The target was a putative Se/S carrier protein-like domain-containing protein from Youngiibacter, or possibly one domain of it: MEIYLITFKNTQDAMKAEAEYKSENVIFSVYPTPPMILGSCGLSLRLTDEEYFKKGKRLLEKISYKAVYRFTVNGIMKVEHENTL

The starting binder was a nanobody of 119 residues: QVQLVESGGGLVQAGGSLRLSCAASGSILSIFSTGWYRQAPGKQRELVAAINIFDLTEYADSVKGRFTISRDNAKNTVYLQMNSLKPGDTAVYYCNLRQLFPGRNYDYWGQGTQVTVSS

In silico complex, binder last:
Amino acid sequence: MEIYLITFKNTQDAMKAEAEYKSENVIFSVYPTPPMILGSCGLSLRLTDEEYFKKGKRLLEKISYKAVYRFTVNGIMKVEHENTL
Amino acid sequence: QVQLVESGGGLVQAGGSLRLSCAASGSILSIFSTGWYRQAPGKQRELVAAINIFDLTEYADSVKGRFTISRDNAKNTVYLQMNSLKPGDTAVYYCNLRQLFPGRNYDYWGQGTQVTVSS
């Protein structure tokens, strides 16, 4: 099992994303952003890999996020970046 | 730097239990992953159990159901509870802490503690 963590530039974006994911019945938790992830606000959304691929990944288009990280037992990988034009 | 002090090894009869401890100097809140590895004479060091900051765990197949990894962030300590020990579990057990840093990753290893399981 892996964990997907959605990170944000600021608390307002995190709170709006929380509301959007709740309205779509995504299974997630609000999680303190790990300190090794720099440049993000202290709130993140934590999903299992199952829930991320079931619903969470698609909903990234409806929120403002900074990055998404995949966590395994021994590793961290950035798997998404916010869109830039 | 992080320093590691391992304890809890020793001699035990088959079927017995031991609890290994790995105490870290300083806070482990920034430590991404912690684990236990073992090395028997003439063999490569192998993963026994690992746990990350999200409490995701991984176990070697040979220890599943018998060993449990845990950590206590307040005590800066990682534990390995070893139950139903077998002679094949005889090895030096090493604590590993992995600290992730932007641009740099560090691995920290303990000195090892001997576990000997007699028939």

Residues are numbered sequentially along each chain, not by an antibody scheme. Every structure and binding outcome described here was computed rather than measured.

The site combined target strand residues, including I3, Y31, R46 and F71, with nearby loops at the N-terminus, around P34 and from T72 to G75. The starting nanobody reached it mainly through CDR2, its second binding loop. Binder F54 rested against those four strand residues, binder L56 covered target M1, E2 and I3, and binder I53 met target P34. Binder N52 and E58 both leaned on target V73. Hydrogen bonds ran from binder N52 and S33 to the target backbone at T72 and V73, respectively. Each trial mutated the best design so far, called the incumbent.

Trial 1 introduced N52L+Q99M+L100W, and the predicted consequence for complex formation was a large loss. In the incumbent, binder N52 had bonded to the backbone of target T72, while in CDR3, Q99 had no stable contact and L100 only grazed target I76. The variant could not be placed confidently, so its contacts were unknown. A leucine side chain cannot replace asparagine's hydrogen bond, which offered one explanation, although three simultaneous mutations could not be disentangled.

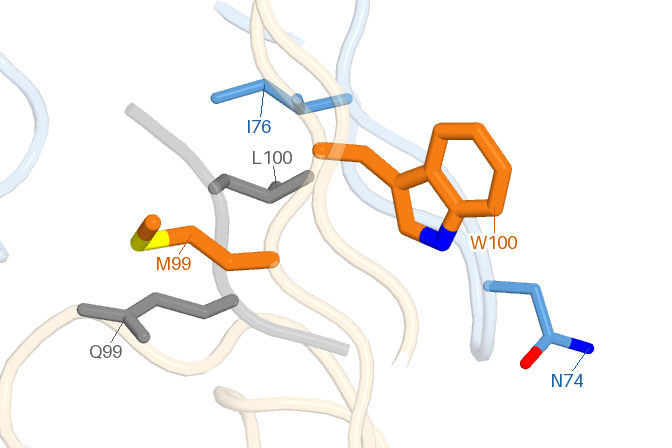
L100W+Q99M superimposed on the incumbent's pose near target N74 and I76, with old side chains in gray, new ones in orange and target residues in blue. These views use one predicted model apiece and draw its polar contacts as dashes; some don't hold up in repeat predictions, and the text doesn't count them.

In trial 2, the computed binding verdict on A50G+E58K+L100I was a severe worsening. Binder A50 had brushed target V73 and N74, binder E58 had rested on target V73, and binder L100 had scarcely reached target I76. No reliable pose emerged. Reversing the charge at 58, loosening the backbone with glycine or moving the side-chain branch at 100 could each have contributed.

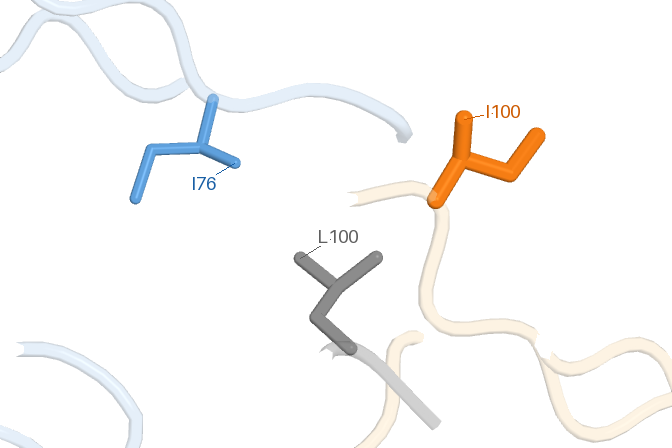
L100I beside target I76, with the variant superimposed on the incumbent's pose.

Trial 3 set F32V+F54I+L56K against the incumbent, and predicted binding favored the incumbent by a wide margin. Binder F32 had lacked a steady partner, but F54 and L56 had together covered the target's strand patch and N-terminus. The variant's placement was uncertain. Exchanging a broad aromatic ring for isoleucine while putting a charge nearby plausibly spoiled that packing.

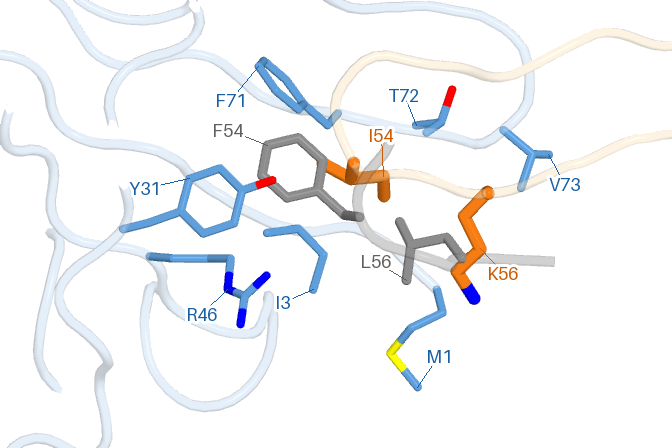
F54I+L56K with target M1, I3, Y31, R46 and F71.

Judged against the incumbent, A50W+L56R in trial 4 diminished predicted binding. Again there was no trustworthy pose. Tryptophan may have been too bulky where binder A50 had just reached target V73 and N74. Arginine may also have suited the nonpolar side chains of target M1 and I3 less well than leucine, despite the acidic E2 between them.

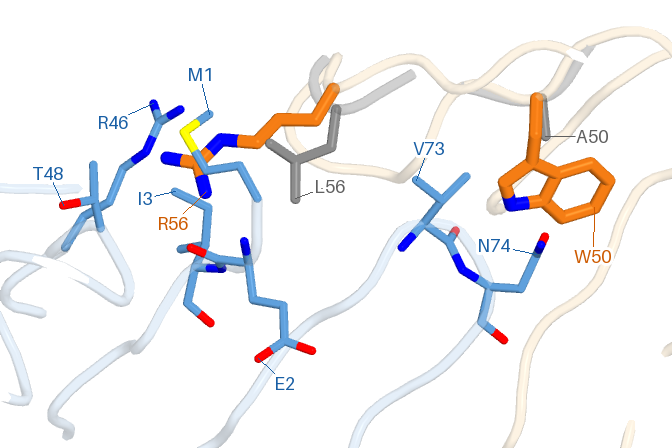
L56R+A50W superimposed on the incumbent's pose, with target M1, E2, I3, V73 and N74.

Trial 5 introduced L29F+F32Y, and the predicted consequence for complex formation was a gain. Neither CDR1 position had held a steady contact before. Now binder F29 lay against target P35, a familiar pairing of an aromatic ring with proline. Binder Y32 nestled against target F71, N74 and G75 and hydrogen-bonded to the target backbone at T72 and G75.

Elsewhere, binder S33 lost its bond to the backbone of target V73 while binder N52 gained one. Binder R98 bonded to the backbone of target N74, and binder L100 reached target M36. The broader interface probably explained the gain, though neither mutation could be credited alone. This variant became the incumbent.

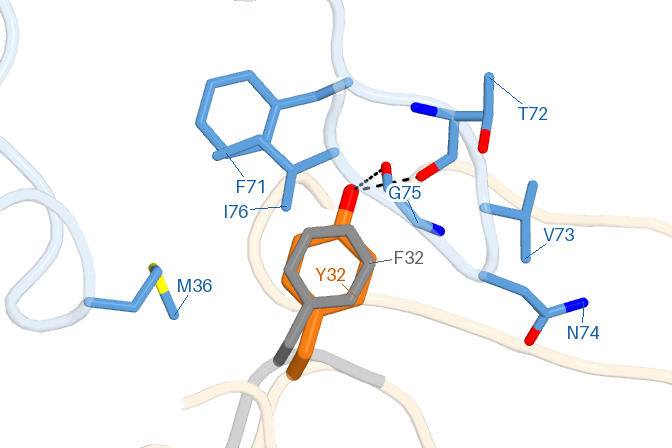
F32Y with target M36 and the target stretch from F71 to I76.

In trial 6, the computed verdict on I53V+L100V was that binding worsened. Each mutation removed a carbon from a hydrophobic side chain. Binder V53 gave up target P34 and merely skimmed target Y31, while binder V100 kept target I76 but lost M36. The bond from binder N52 to the backbone of target V73 also disappeared. Valine seemed too short at one or both positions.

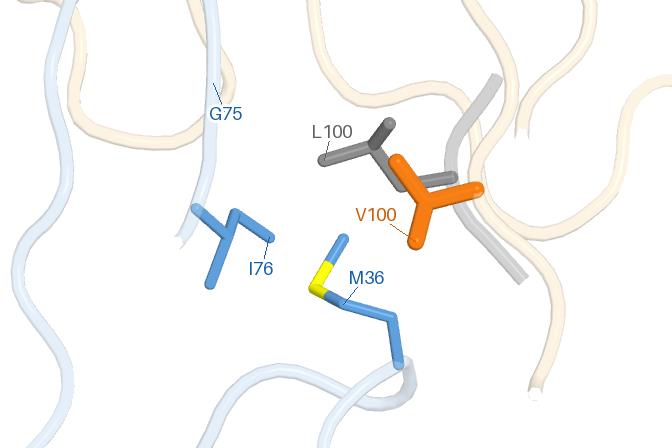
L100V with target M36, G75 and I76.

Trial 7 compared N52M+L56H with the incumbent, which held a large advantage in predicted binding. Binder N52 had been bonding to the target backbone at T72 and V73, something methionine's side chain could not reproduce. Histidine also put a polar ring where leucine had covered the target's N-terminus. Without a dependable pose for the variant, either explanation remained an inference.

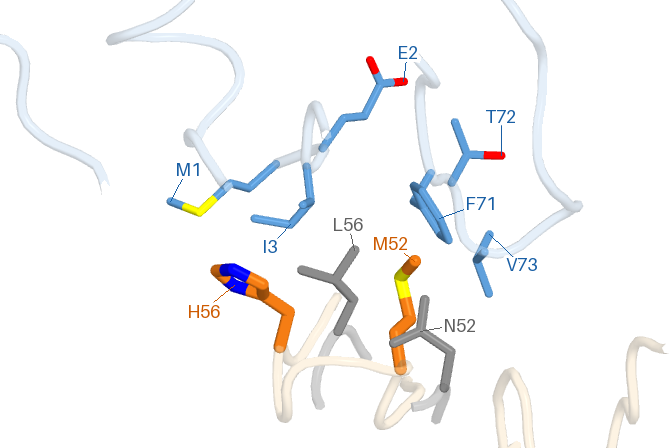
L56H+N52M with target M1 to I3 and F71 to V73.

Relative to the incumbent, A50R+N52S+L56G in trial 8 sharply reduced predicted binding. No well-defined complex was obtained. Serine can form hydrogen bonds but may have been too short to reach the target backbone as binder N52 had. Glycine removed the side chain that had covered target M1 to I3, and arginine may have crowded target V73 and N74.

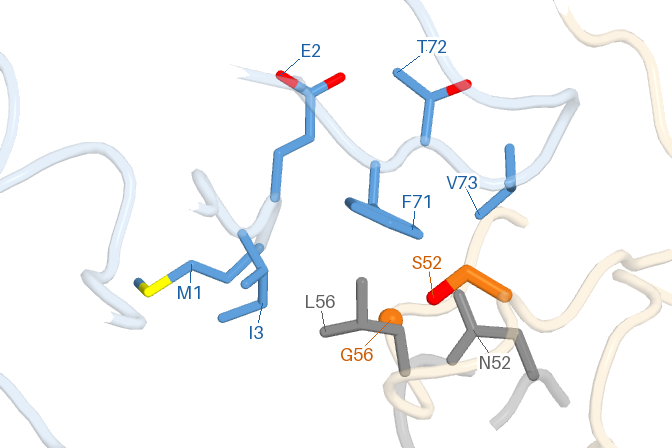
L56G+N52S with target M1 to I3 and F71 to V73.

Trial 9 made L100Q+P102G, and the expected effect on complex formation was a large loss. Binder L100 had lain against target M36 and I76, and binder P102 against target M36 and L38. The variant had no convincing pose. Losing both hydrophobic side chains, along with proline's restraint on the backbone, may have loosened CDR3 without supplying a compensating interaction.

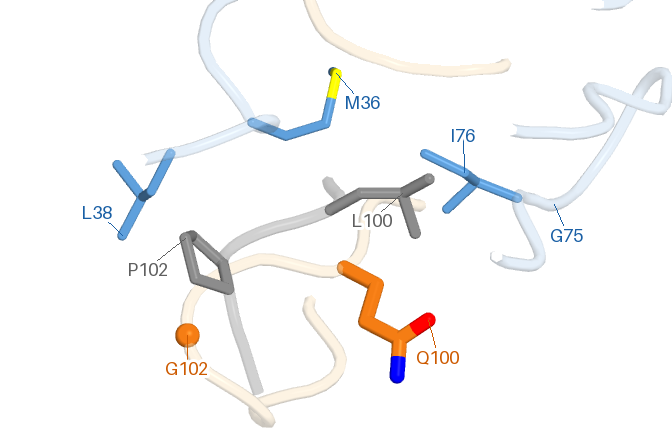
L100Q+P102G superimposed on the incumbent's pose, with target M36, L38, G75 and I76.

For F29L+L56S+L100D in trial 10, the modelled verdict was weaker binding. The nanobody adopted a different pose. Binder position 29 lost target P35, and binder S56 made no stable contact in place of leucine's hold on the target's N-terminus. Binder D100 traded packing for a backbone-to-backbone hydrogen bond with target I76. That bond did not use the aspartate side chain and apparently did not offset the lost hydrophobic contacts.

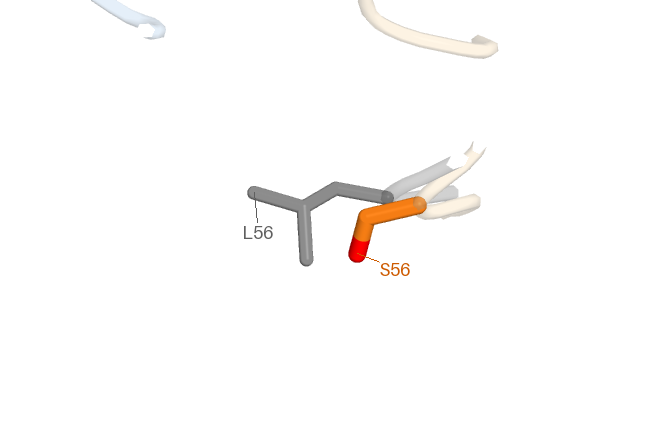
L56S with the old binder superimposed on the new pose and no target residue near enough to be drawn.

Trial 11 set S30G+I31V+Y32F against the incumbent, and the advantage in predicted binding went to the variant. Binder F32 stayed against target F71, N74 and G75 despite losing tyrosine's hydrogen bonds. Binder position 30 shifted its glancing contact from target M36 to P35, and position 31 still had no steady partner. Meanwhile, the backbone of binder I53 gained a hydrogen bond to target Y31.

The tyrosine hydroxyl therefore seemed dispensable in this setting. Since F32 had made no steady contact in the starting design, its placement probably depended on the surrounding loop. All three mutations were carried forward.

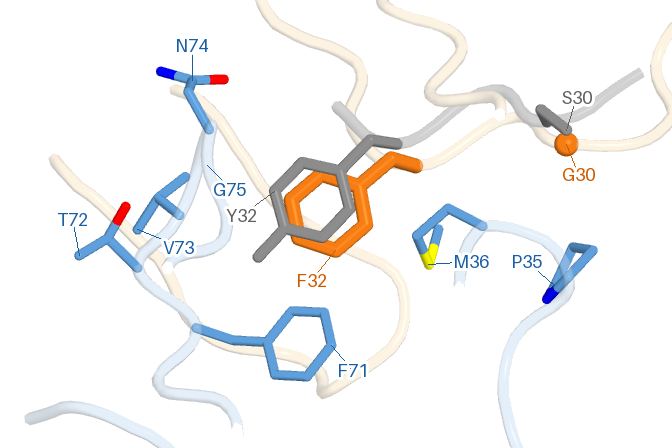
Y32F+S30G with target P35, M36 and F71 to G75.

Judged against that incumbent, L100R+P102G in trial 12 improved predicted binding. Binder L100 had by then been resting only on target M36, whereas R100 lay against both M36 and I76 and hydrogen-bonded to the I76 backbone. Arginine can do both jobs because a long aliphatic stem carries its polar tip. Binder G102 gave up proline's contacts with target M36 and L38.

Other contacts adjusted: binder F32 exchanged target F71 for I76, binder I53 gained target M36, binder N52 lost its bond to target V73, and binder L56 left target T72. Trial 9 had also included P102G, so the contrast pointed toward arginine, although the two trials began from different incumbents. Both mutations were kept.

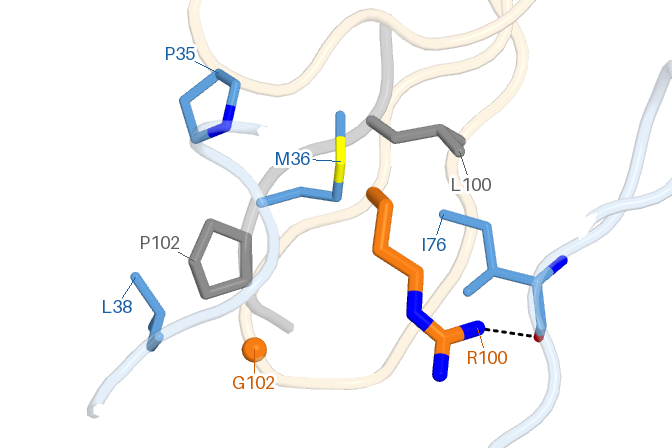
L100R+P102G with target P35, M36, L38 and I76.

Trial 13 introduced F54Y+R100F, and the predicted consequence for complex formation was a heavy loss. Binder Y54 retained target I3, Y31 and R46 but lost L5 and F71, perhaps because its hydroxyl fitted poorly among those nonpolar side chains. Binder F100 touched target M36, I37 and I76 but lacked arginine's hydrogen bond. Binder S33 lost a bond to target N74, and binder N52 let go of target T72 and V73. New bonds from binder R98 to target V73 and N74, and contact between binder F29 and target M36, evidently did not compensate.

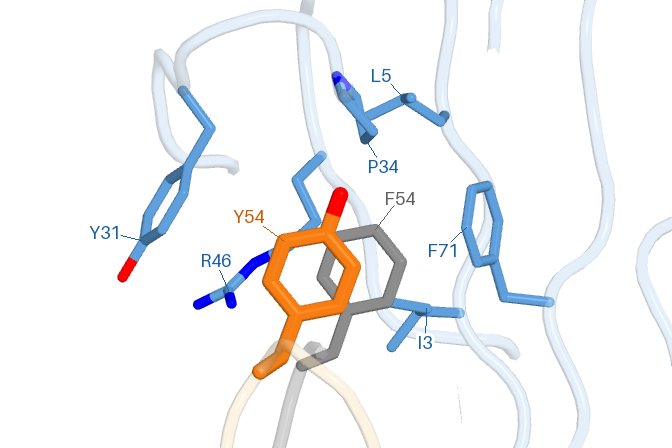
F54Y with target I3, L5, Y31, P34, R46 and F71.

In trial 14, the computed binding verdict on S33Y+E58Y was a steep decline. Binder S33 had hydrogen-bonded to target N74 and the backbone of V73, whereas Y33 simply leaned on V73. Binder Y58 touched that same valine, as glutamate had. Binder F32 lost target N74, while binder I53 gained target F71. Two large rings may have been a poor exchange for a close polar fit to this loop.

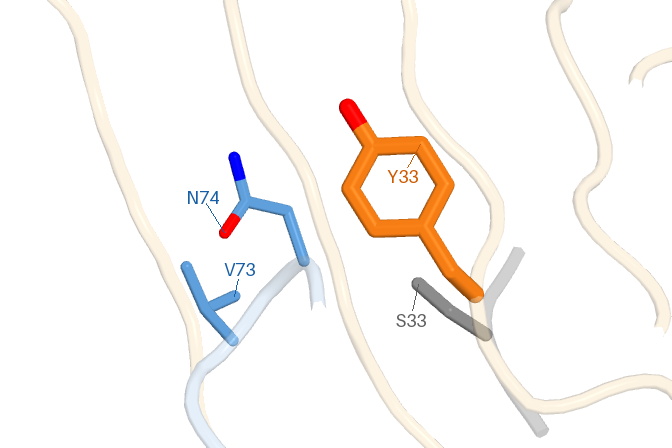
S33Y with target V73 and N74.

Trial 15 compared G30P+I53F with the incumbent, and predicted binding strongly favored the incumbent. Binder P30 settled against target P35 and M36, where glycine had hardly touched, and binder F53 spread across target P34 to M36. However, position 53 no longer made its backbone bond to target Y31, and binder R100 lost its bond to target I76. The extra packing may have come at the cost of hydrogen-bond geometry.

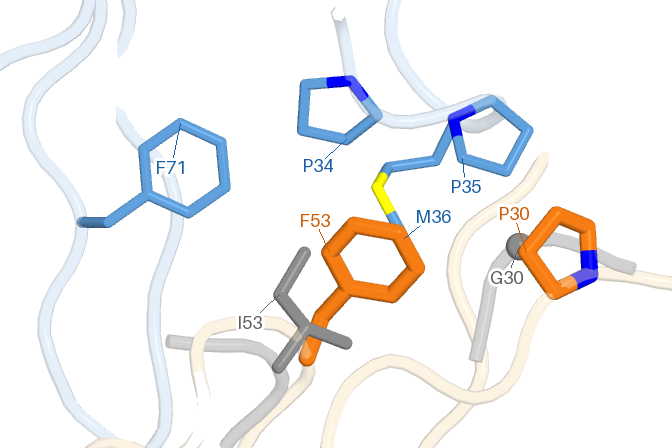
I53F+G30P with target P34, P35, M36 and F71.

Judged against the incumbent, G30L+S33D in trial 16 greatly diminished predicted binding. The pose shifted, with binder L30 reaching target Y31 and binder D33 keeping neither of serine's hydrogen bonds. Binder F29 came off target P35, and binder F32 off target N74 and G75. Aspartate normally cannot donate a side-chain hydrogen bond as serine can, and leucine may have displaced CDR1, so either could have been responsible.

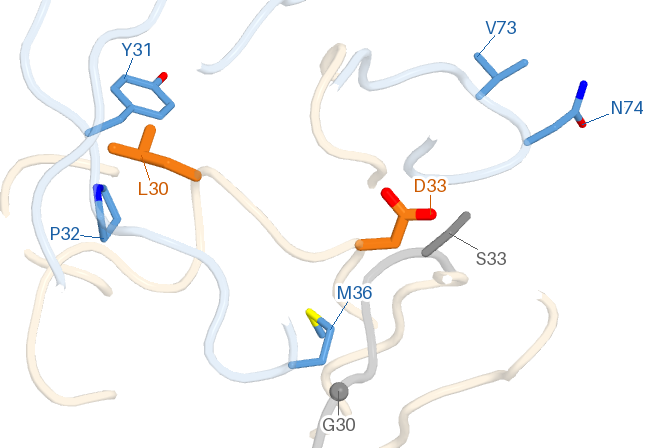
S33D+G30L with target Y31, P32, M36, V73 and N74.

The best design overall came from trial 12 and differed from the start by L29F+S30G+I31V+L100R+P102G, with position 32 back at phenylalanine. Its predicted binding was far better than the starting design's, and its interface was modelled with confidence.

Its sequence was: QVQLVESGGGLVQAGGSLRLSCAASGSIFGVFSTGWYRQAPGKQRELVAAINIFDLTEYADSVKGRFTISRDNAKNTVYLQMNSLKPGDTAVYYCNLRQRFGGRNYDYWGQGTQVTVSS

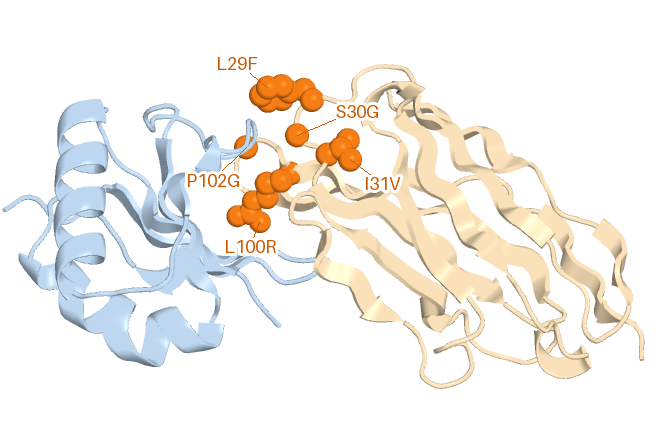
The whole final complex, with the target in pale blue, the binder in pale orange and side chains that differ from the start as orange spheres.

Taken together, the predictions favored a hydrophobic CDR2 face on the binder: F54 against target I3, L5, Y31, R46 and F71, I53 against target P34 and M36, and L56 over the target's N-terminus. Along the target's T72 to N74 stretch, they favored compact hydrogen-bonding side chains at binder S33 and N52, supported by E58 and R98. The preferred binder also placed aromatic F29 on target P35 and F32 on target N74 to I76, while its R100 combined packing on target M36 and I76 with a bond to the target backbone.

The predictions disfavored variants with polar, charged or absent side chains at binder position 56, replacements for S33, N52, I53 or F54, or added bulk at 30 and 50. Because mutations always came in combination, each of these preferences remained an inference. Extra packing was generally not favored when it displaced the hydrogen bonds made by binder S33, I53 or R100.